Redesigning a minibinder for a YbgC/YbaW family acyl-CoA thioesterase

The target is a YbgC/YbaW family acyl-CoA thioesterase from Planctomycetota.

Target sequence: MTVAKHETSVRVRYAETDRMGIVYHGNYFQYFEIGRTEAMRSLGATYRALEERGFALAVVECAANFRAAAKYDDELRIVTIPAPAGRVRLRFDYEIWRGEKLLCEGFTVLACLREGKPVELPPEIRAMIGTA

Starting binder sequence: DLKEQFKSVAEVISKNLSKDFGDFEYEEVNLPPSEDESAAPKEYRAIFPNSTYTVYLKMRKLSPDVERVRLSIVEN

All structures and outcomes described here are computed predictions, and none is an experimental measurement.

The first mutant is F21→Y/I73→L. Binder F21 sits in a loop with no steady target contact, while I73, in strand 4, packs against target V60 and pairs with its backbone. Is predicted binding improved or worsened? It is improved, and this becomes the working design. L73 keeps the same contacts, and Y21 has no steady partner. Leucine may fit V60 better, but the contacts do not reveal which replacement helps.

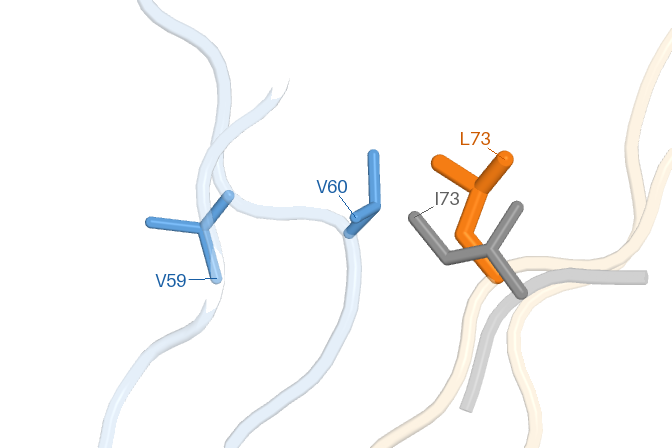
I73→L beside target V59 and V60, with the old side chain in gray, the new one in orange and target residues in blue. Only one of the repeated predictions is pictured each time, with dashes for its possible hydrogen bonds; a bond that most other predictions lack is treated as absent in the text.

In strand 4, binder V66 rests on target R67, and binder R68 hydrogen-bonds to target N65. Is V66→S/R68→Q predicted to strengthen or weaken binding? It is predicted to weaken it, so neither replacement is kept. Q68 preserves the bond to N65, but S66 only grazes target F66 and R67. Lost nonpolar packing is a plausible cause, though the lost arginine charge could also matter.

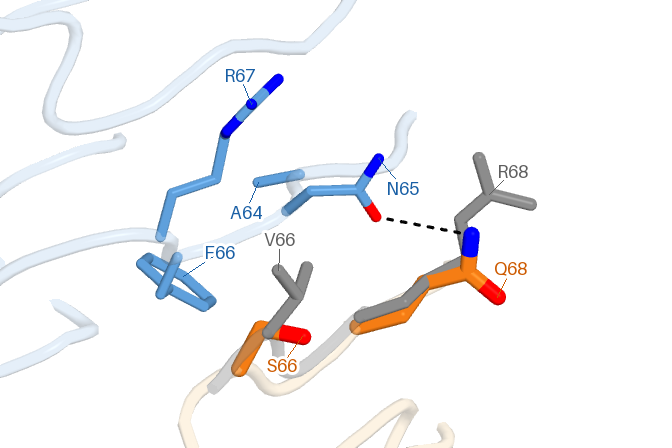
V66→S/R68→Q with target A64, N65, F66 and R67.

In helix 1, binder S8 touches target Y24 and hydrogen-bonds to the backbone of G26, which binder V12 also packs against. Is S8→I/V12→A likely to harm binding? Yes, it is likely harmful, and the working design stands. I8 still meets Y24 but has no hydroxyl to bond with, and A12 loses steady contact. Either replacement could loosen the helix near G26.

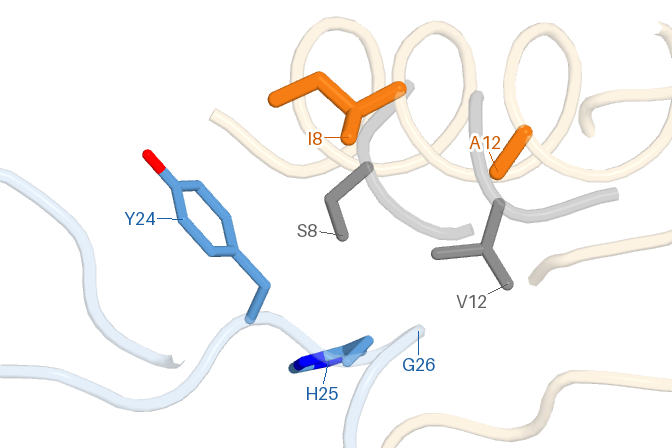
S8→I/V12→A with target Y24, H25 and G26.

Binder Q5, in helix 1, lies against target H25 and hydrogen-bonds to both its side chain and its backbone. Does Q5→E improve on the working design or fall behind it? It falls behind in predicted binding and is dropped. E5 keeps the side-chain bond and the packing but loses the backbone bond. Glutamate has nearly glutamine's shape but lacks its donor NH₂ group, which may be what this spot needs.

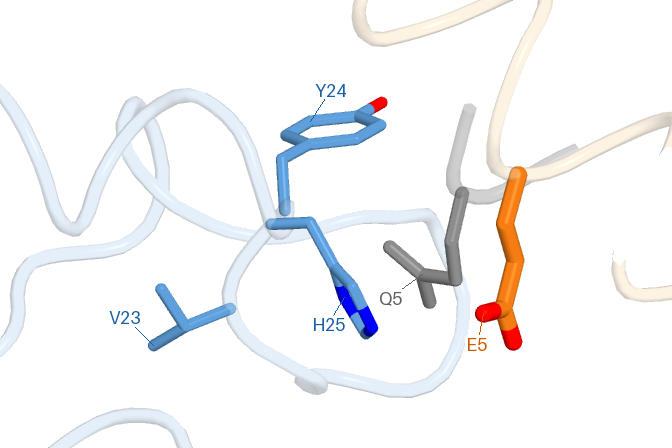
Q5→E with target V23, Y24 and H25.

Q5→N/V9→S shortens that same glutamine and replaces binder V9, which packs against target H25, G26 and F29 a helical turn away. Should binding become stronger or weaker? The prediction is stronger, and both replacements enter the working design. N5 retains the H25 backbone bond and adds packing on Y24, while S9 hydrogen-bonds to the backbones of H25 and G26. Binder I13 now reaches G26 and F29, although binder S8 and L73 lose their bonds to the target backbone. Smaller polar side chains may let the helix settle more snugly.

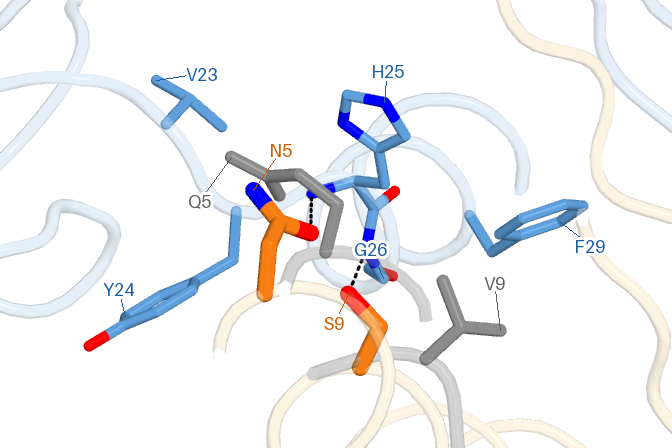
Q5→N/V9→S with target V23, Y24, H25, G26 and F29.

Binder N16, in helix 1, only brushes target Q30 and E33. Binder E67, in strand 4, hydrogen-bonds to target H25 and pairs with the backbone of F66. Is N16→Y/E67→I likely to hurt binding? Yes, the prediction is worse, and the mutant is set aside. Y16 gains packing on E33 and a hydrogen bond to target R36. I67 keeps the backbone pairing and packs against H25 and F66, but cannot bond to the histidine. That loss may outweigh the new contacts.

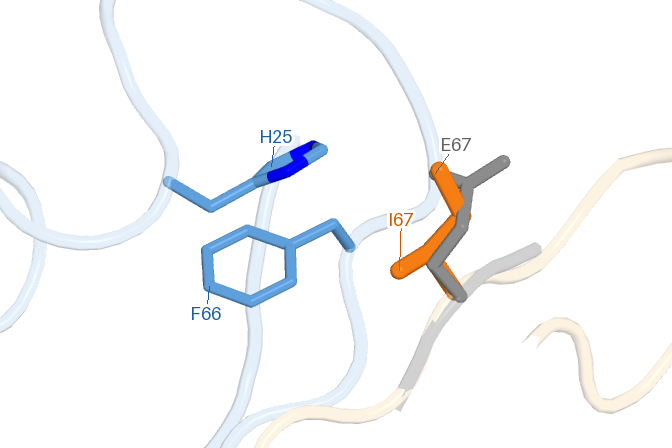
E67→I with target H25 and F66.

E67→K/L73→F replaces that H25-bonding glutamate along with the binder leucine resting on target V60. Is this a predicted gain or a loss? It is a large loss, and nothing is carried forward. K67 lies against H25 without hydrogen-bonding to it, and F73 still touches V60. Swapping an acceptor for a positive charge probably suits the histidine poorly, though the bulky phenylalanine may share the blame.

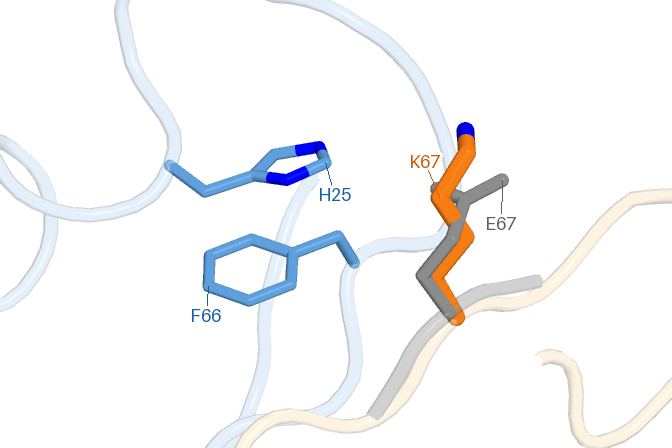
E67→K with target H25 and F66.

Binder V69, in strand 4, packs against target F29 and F66 and pairs with the backbone of A64. Is V69→L predicted to strengthen or weaken binding? Neither, as it stays about the same, and the working design keeps valine. L69 holds these contacts and also reaches H25, while binder S9, V12 and V66 lose some packing. The aromatic patch seems to accept a larger side chain, with gains and losses cancelling.

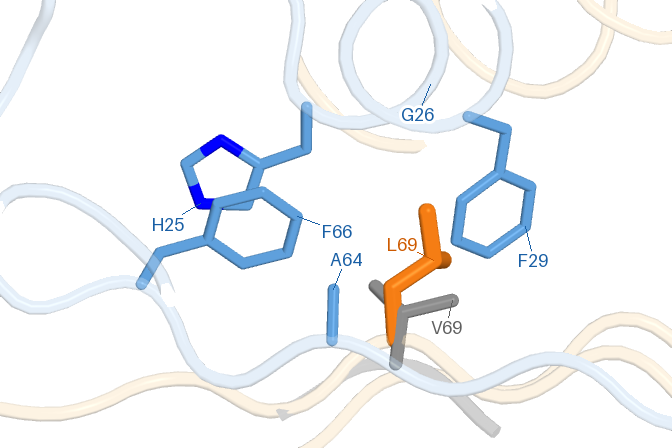
V69→L with target H25, G26, F29, A64 and F66.

E67→Q/V69→A alters both the binder glutamate bonded to target H25 and the valine against F29 and F66. Is harm to binding likely? Yes, it is likely harmful, and the pair is discarded. Q67 still bonds to H25, and A69 still touches both phenylalanines, but binder N5 loses its hold on H25. Alanine may fill the aromatic patch too poorly, although this mutant cannot separate the two effects.

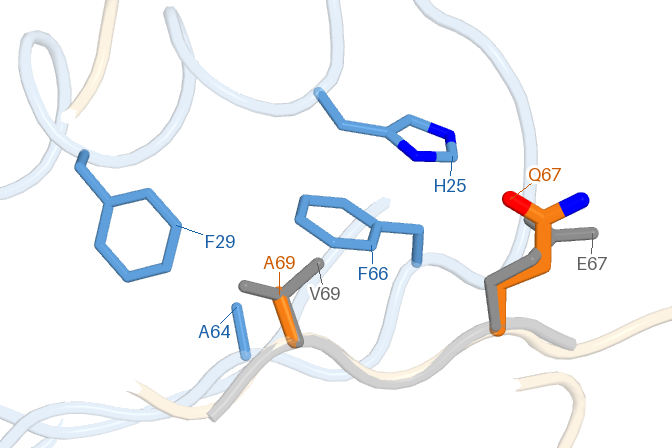
E67→Q/V69→A with target H25, F29, A64 and F66.

Binder S9 hydrogen-bonds to the backbones of target H25 and G26, while binder L62, in strand 3, has only marginal contact with target N65. Is S9→T/L62→K an improvement or a regression? It is a large predicted regression and is not kept. T9 touches H25 but makes neither of serine's bonds, and binder N5 loses its H25 backbone bond and Y24 packing. K62 remains marginal. Threonine's extra methyl may disturb a tight fit, though lysine could also affect the binder's own fold.

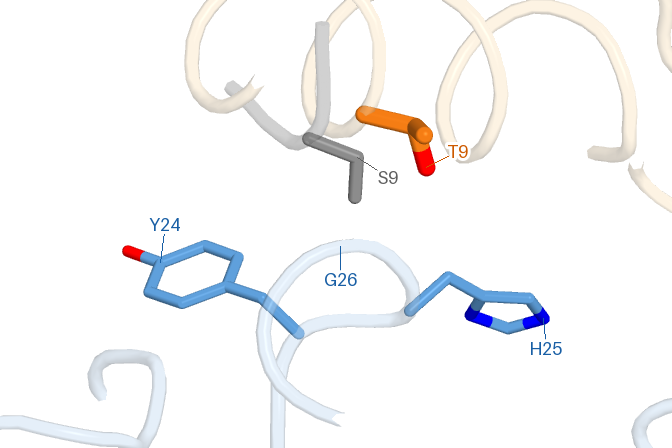
S9→T with target Y24, H25 and G26.

V66→I/V69→I enlarges two strand 4 valines, the first against target R67 and the second against target F29 and F66. Is binding expected to strengthen or weaken? It is expected to strengthen, and this is the new working design. Both isoleucines keep the old contacts, and I69 also reaches H25. Isoleucine adds nonpolar surface while retaining the β-branching that suits a strand. Since leucine at 69 also reached H25 without benefit, the gain may come from side-chain shape or from position 66.

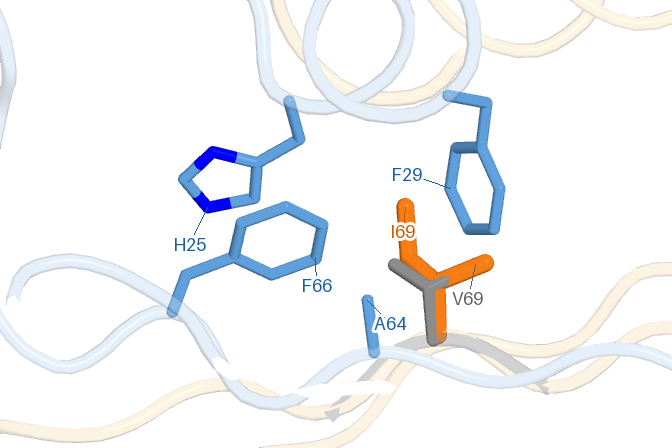
V69→I with target H25, F29, A64 and F66.

Binder N5 packs against target Y24 and H25 and bonds to the H25 backbone, while binder E67 bonds to that histidine's side chain. Is N5→R/E67→S likely to be harmful? Yes, predicted binding falls, and the working design is unchanged. R5 forms a salt bridge with target D18 and a hydrogen bond to the V23 backbone, and S67 keeps only its backbone pairing with F66. Both positions let go of H25, and the new partners apparently do not compensate.

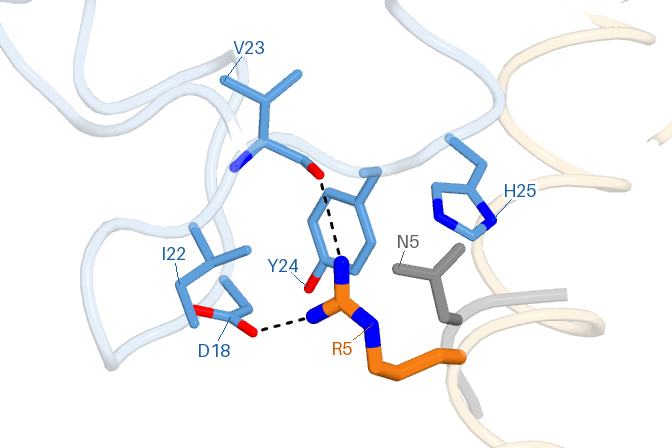
N5→R with target D18, I22, V23, Y24 and H25.

Binder Y21 now skims target V59 from its loop, and L71, in strand 4, packs against target C62 and pairs with its backbone. Does Y21→F/L71→I bring an improvement or a regression? A regression is predicted, so tyrosine and leucine stay. F21 has no steady contact, while I71 keeps the C62 contacts and adds F29. The contacts offer no clear explanation, and either replacement could be responsible.

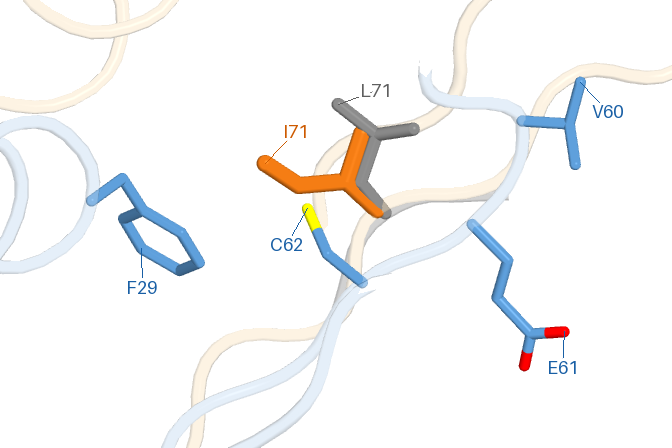
L71→I with target F29, V60, E61 and C62.

In the working design, binder S8 touches target Y24 but no longer bonds to G26. Is S8→K predicted to strengthen or weaken binding? It is predicted to strengthen it, and lysine joins the working design. K8 has the same partner, Y24. Its long chain may cover the ring better, and lysine favors a helix more than serine does. Isoleucine here was part of a weaker mutant, but that one also lacked V12 and gave up a G26 bond that serine then made.

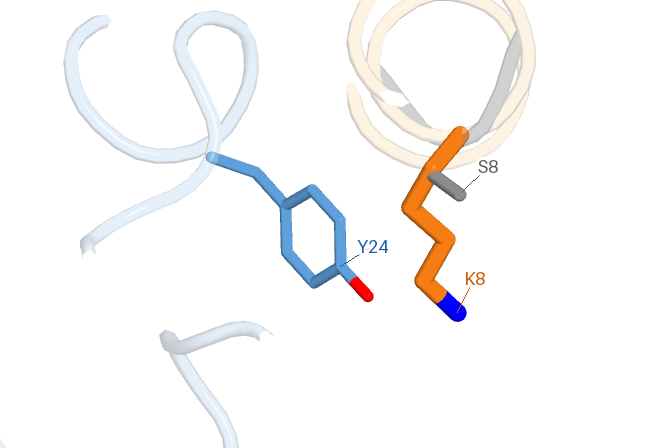
S8→K with target Y24.

E67→Q, this time alone, removes the charge from the binder residue that bonds to target H25 and pairs with F66. Is it likely to harm binding? No, it is likely neutral, and glutamate stays. Q67 preserves both interactions, suggesting that the hydrogen bond matters more than the charge. This also points to V69→A as the likelier problem in the earlier pairing, although the surrounding design has since changed.

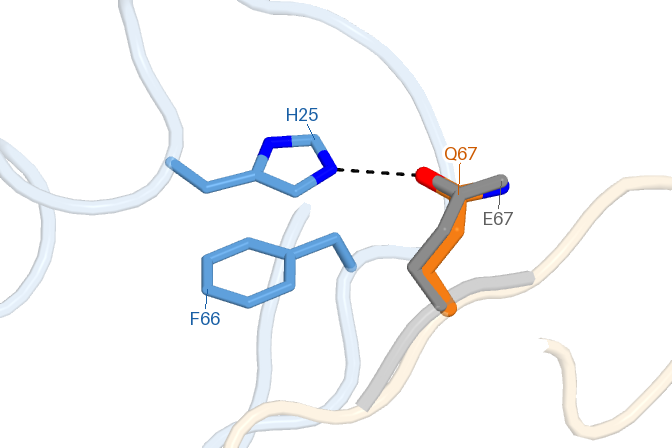
E67→Q with target H25 and F66.

Binder D20 lies in a loop and makes no steady contact with the target. Is D20→Q better or worse than the working design? Neither, since predicted binding is on par, and aspartate is retained. Q20 finds no steady partner either, which probably explains why the replacement matters so little.

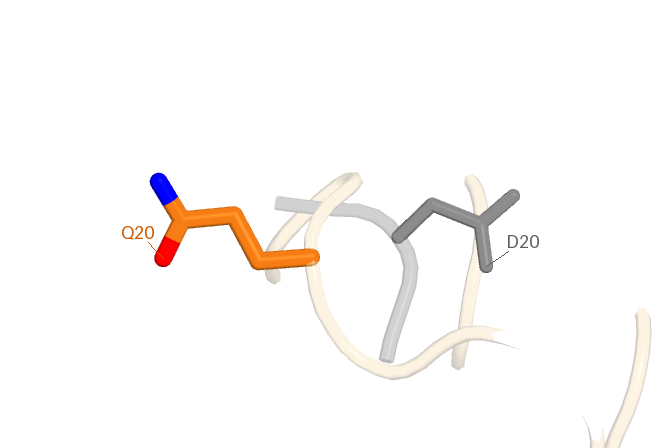
D20→Q, with no target residue close enough to be drawn.

The best design overall carries Q5→N/S8→K/V9→S/F21→Y/V66→I/V69→I/I73→L. It is predicted to bind far better than the starting binder, and its interface is modelled with confidence.

Final binder sequence: DLKENFKKSAEVISKNLSKDYGDFEYEEVNLPPSEDESAAPKEYRAIFPNSTYTVYLKMRKLSPDIERIRLSLVEN

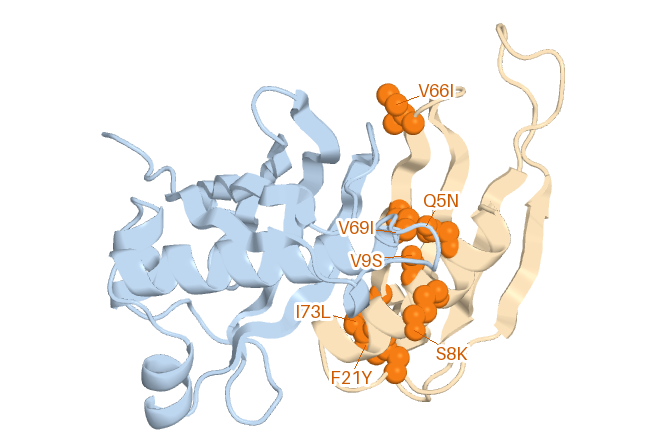
The whole final complex, with the target in pale blue, the binder in pale orange and side chains that differ from the start as orange spheres.

For this target, the predictions favor a helix set close against Y24, H25, G26 and F29, together with a strand paired along the backbone of C62, A64 and F66. In the binder's helix, they favor a short amide at 5 and serine at 9 for bonding to the target backbone, lysine at 8 against Y24, and nonpolar V12 and I13 over G26. In the binder's strand, position 67 does best with glutamate or glutamine bonded to target H25. Medium-sized aliphatic side chains suit the positions around it: isoleucine at 66 against target R67, isoleucine at 69 against F29 and F66, and leucines at 71 and 73 against C62 and V60.

The predictions disfavor glutamate at binder position 5 and, more tentatively because these replacements came in pairs, threonine at 9 and smaller side chains at 12, 66 or 69. They also argue against trading hydrogen bonds to target H25 for contacts farther out, such as those with D18 or R36.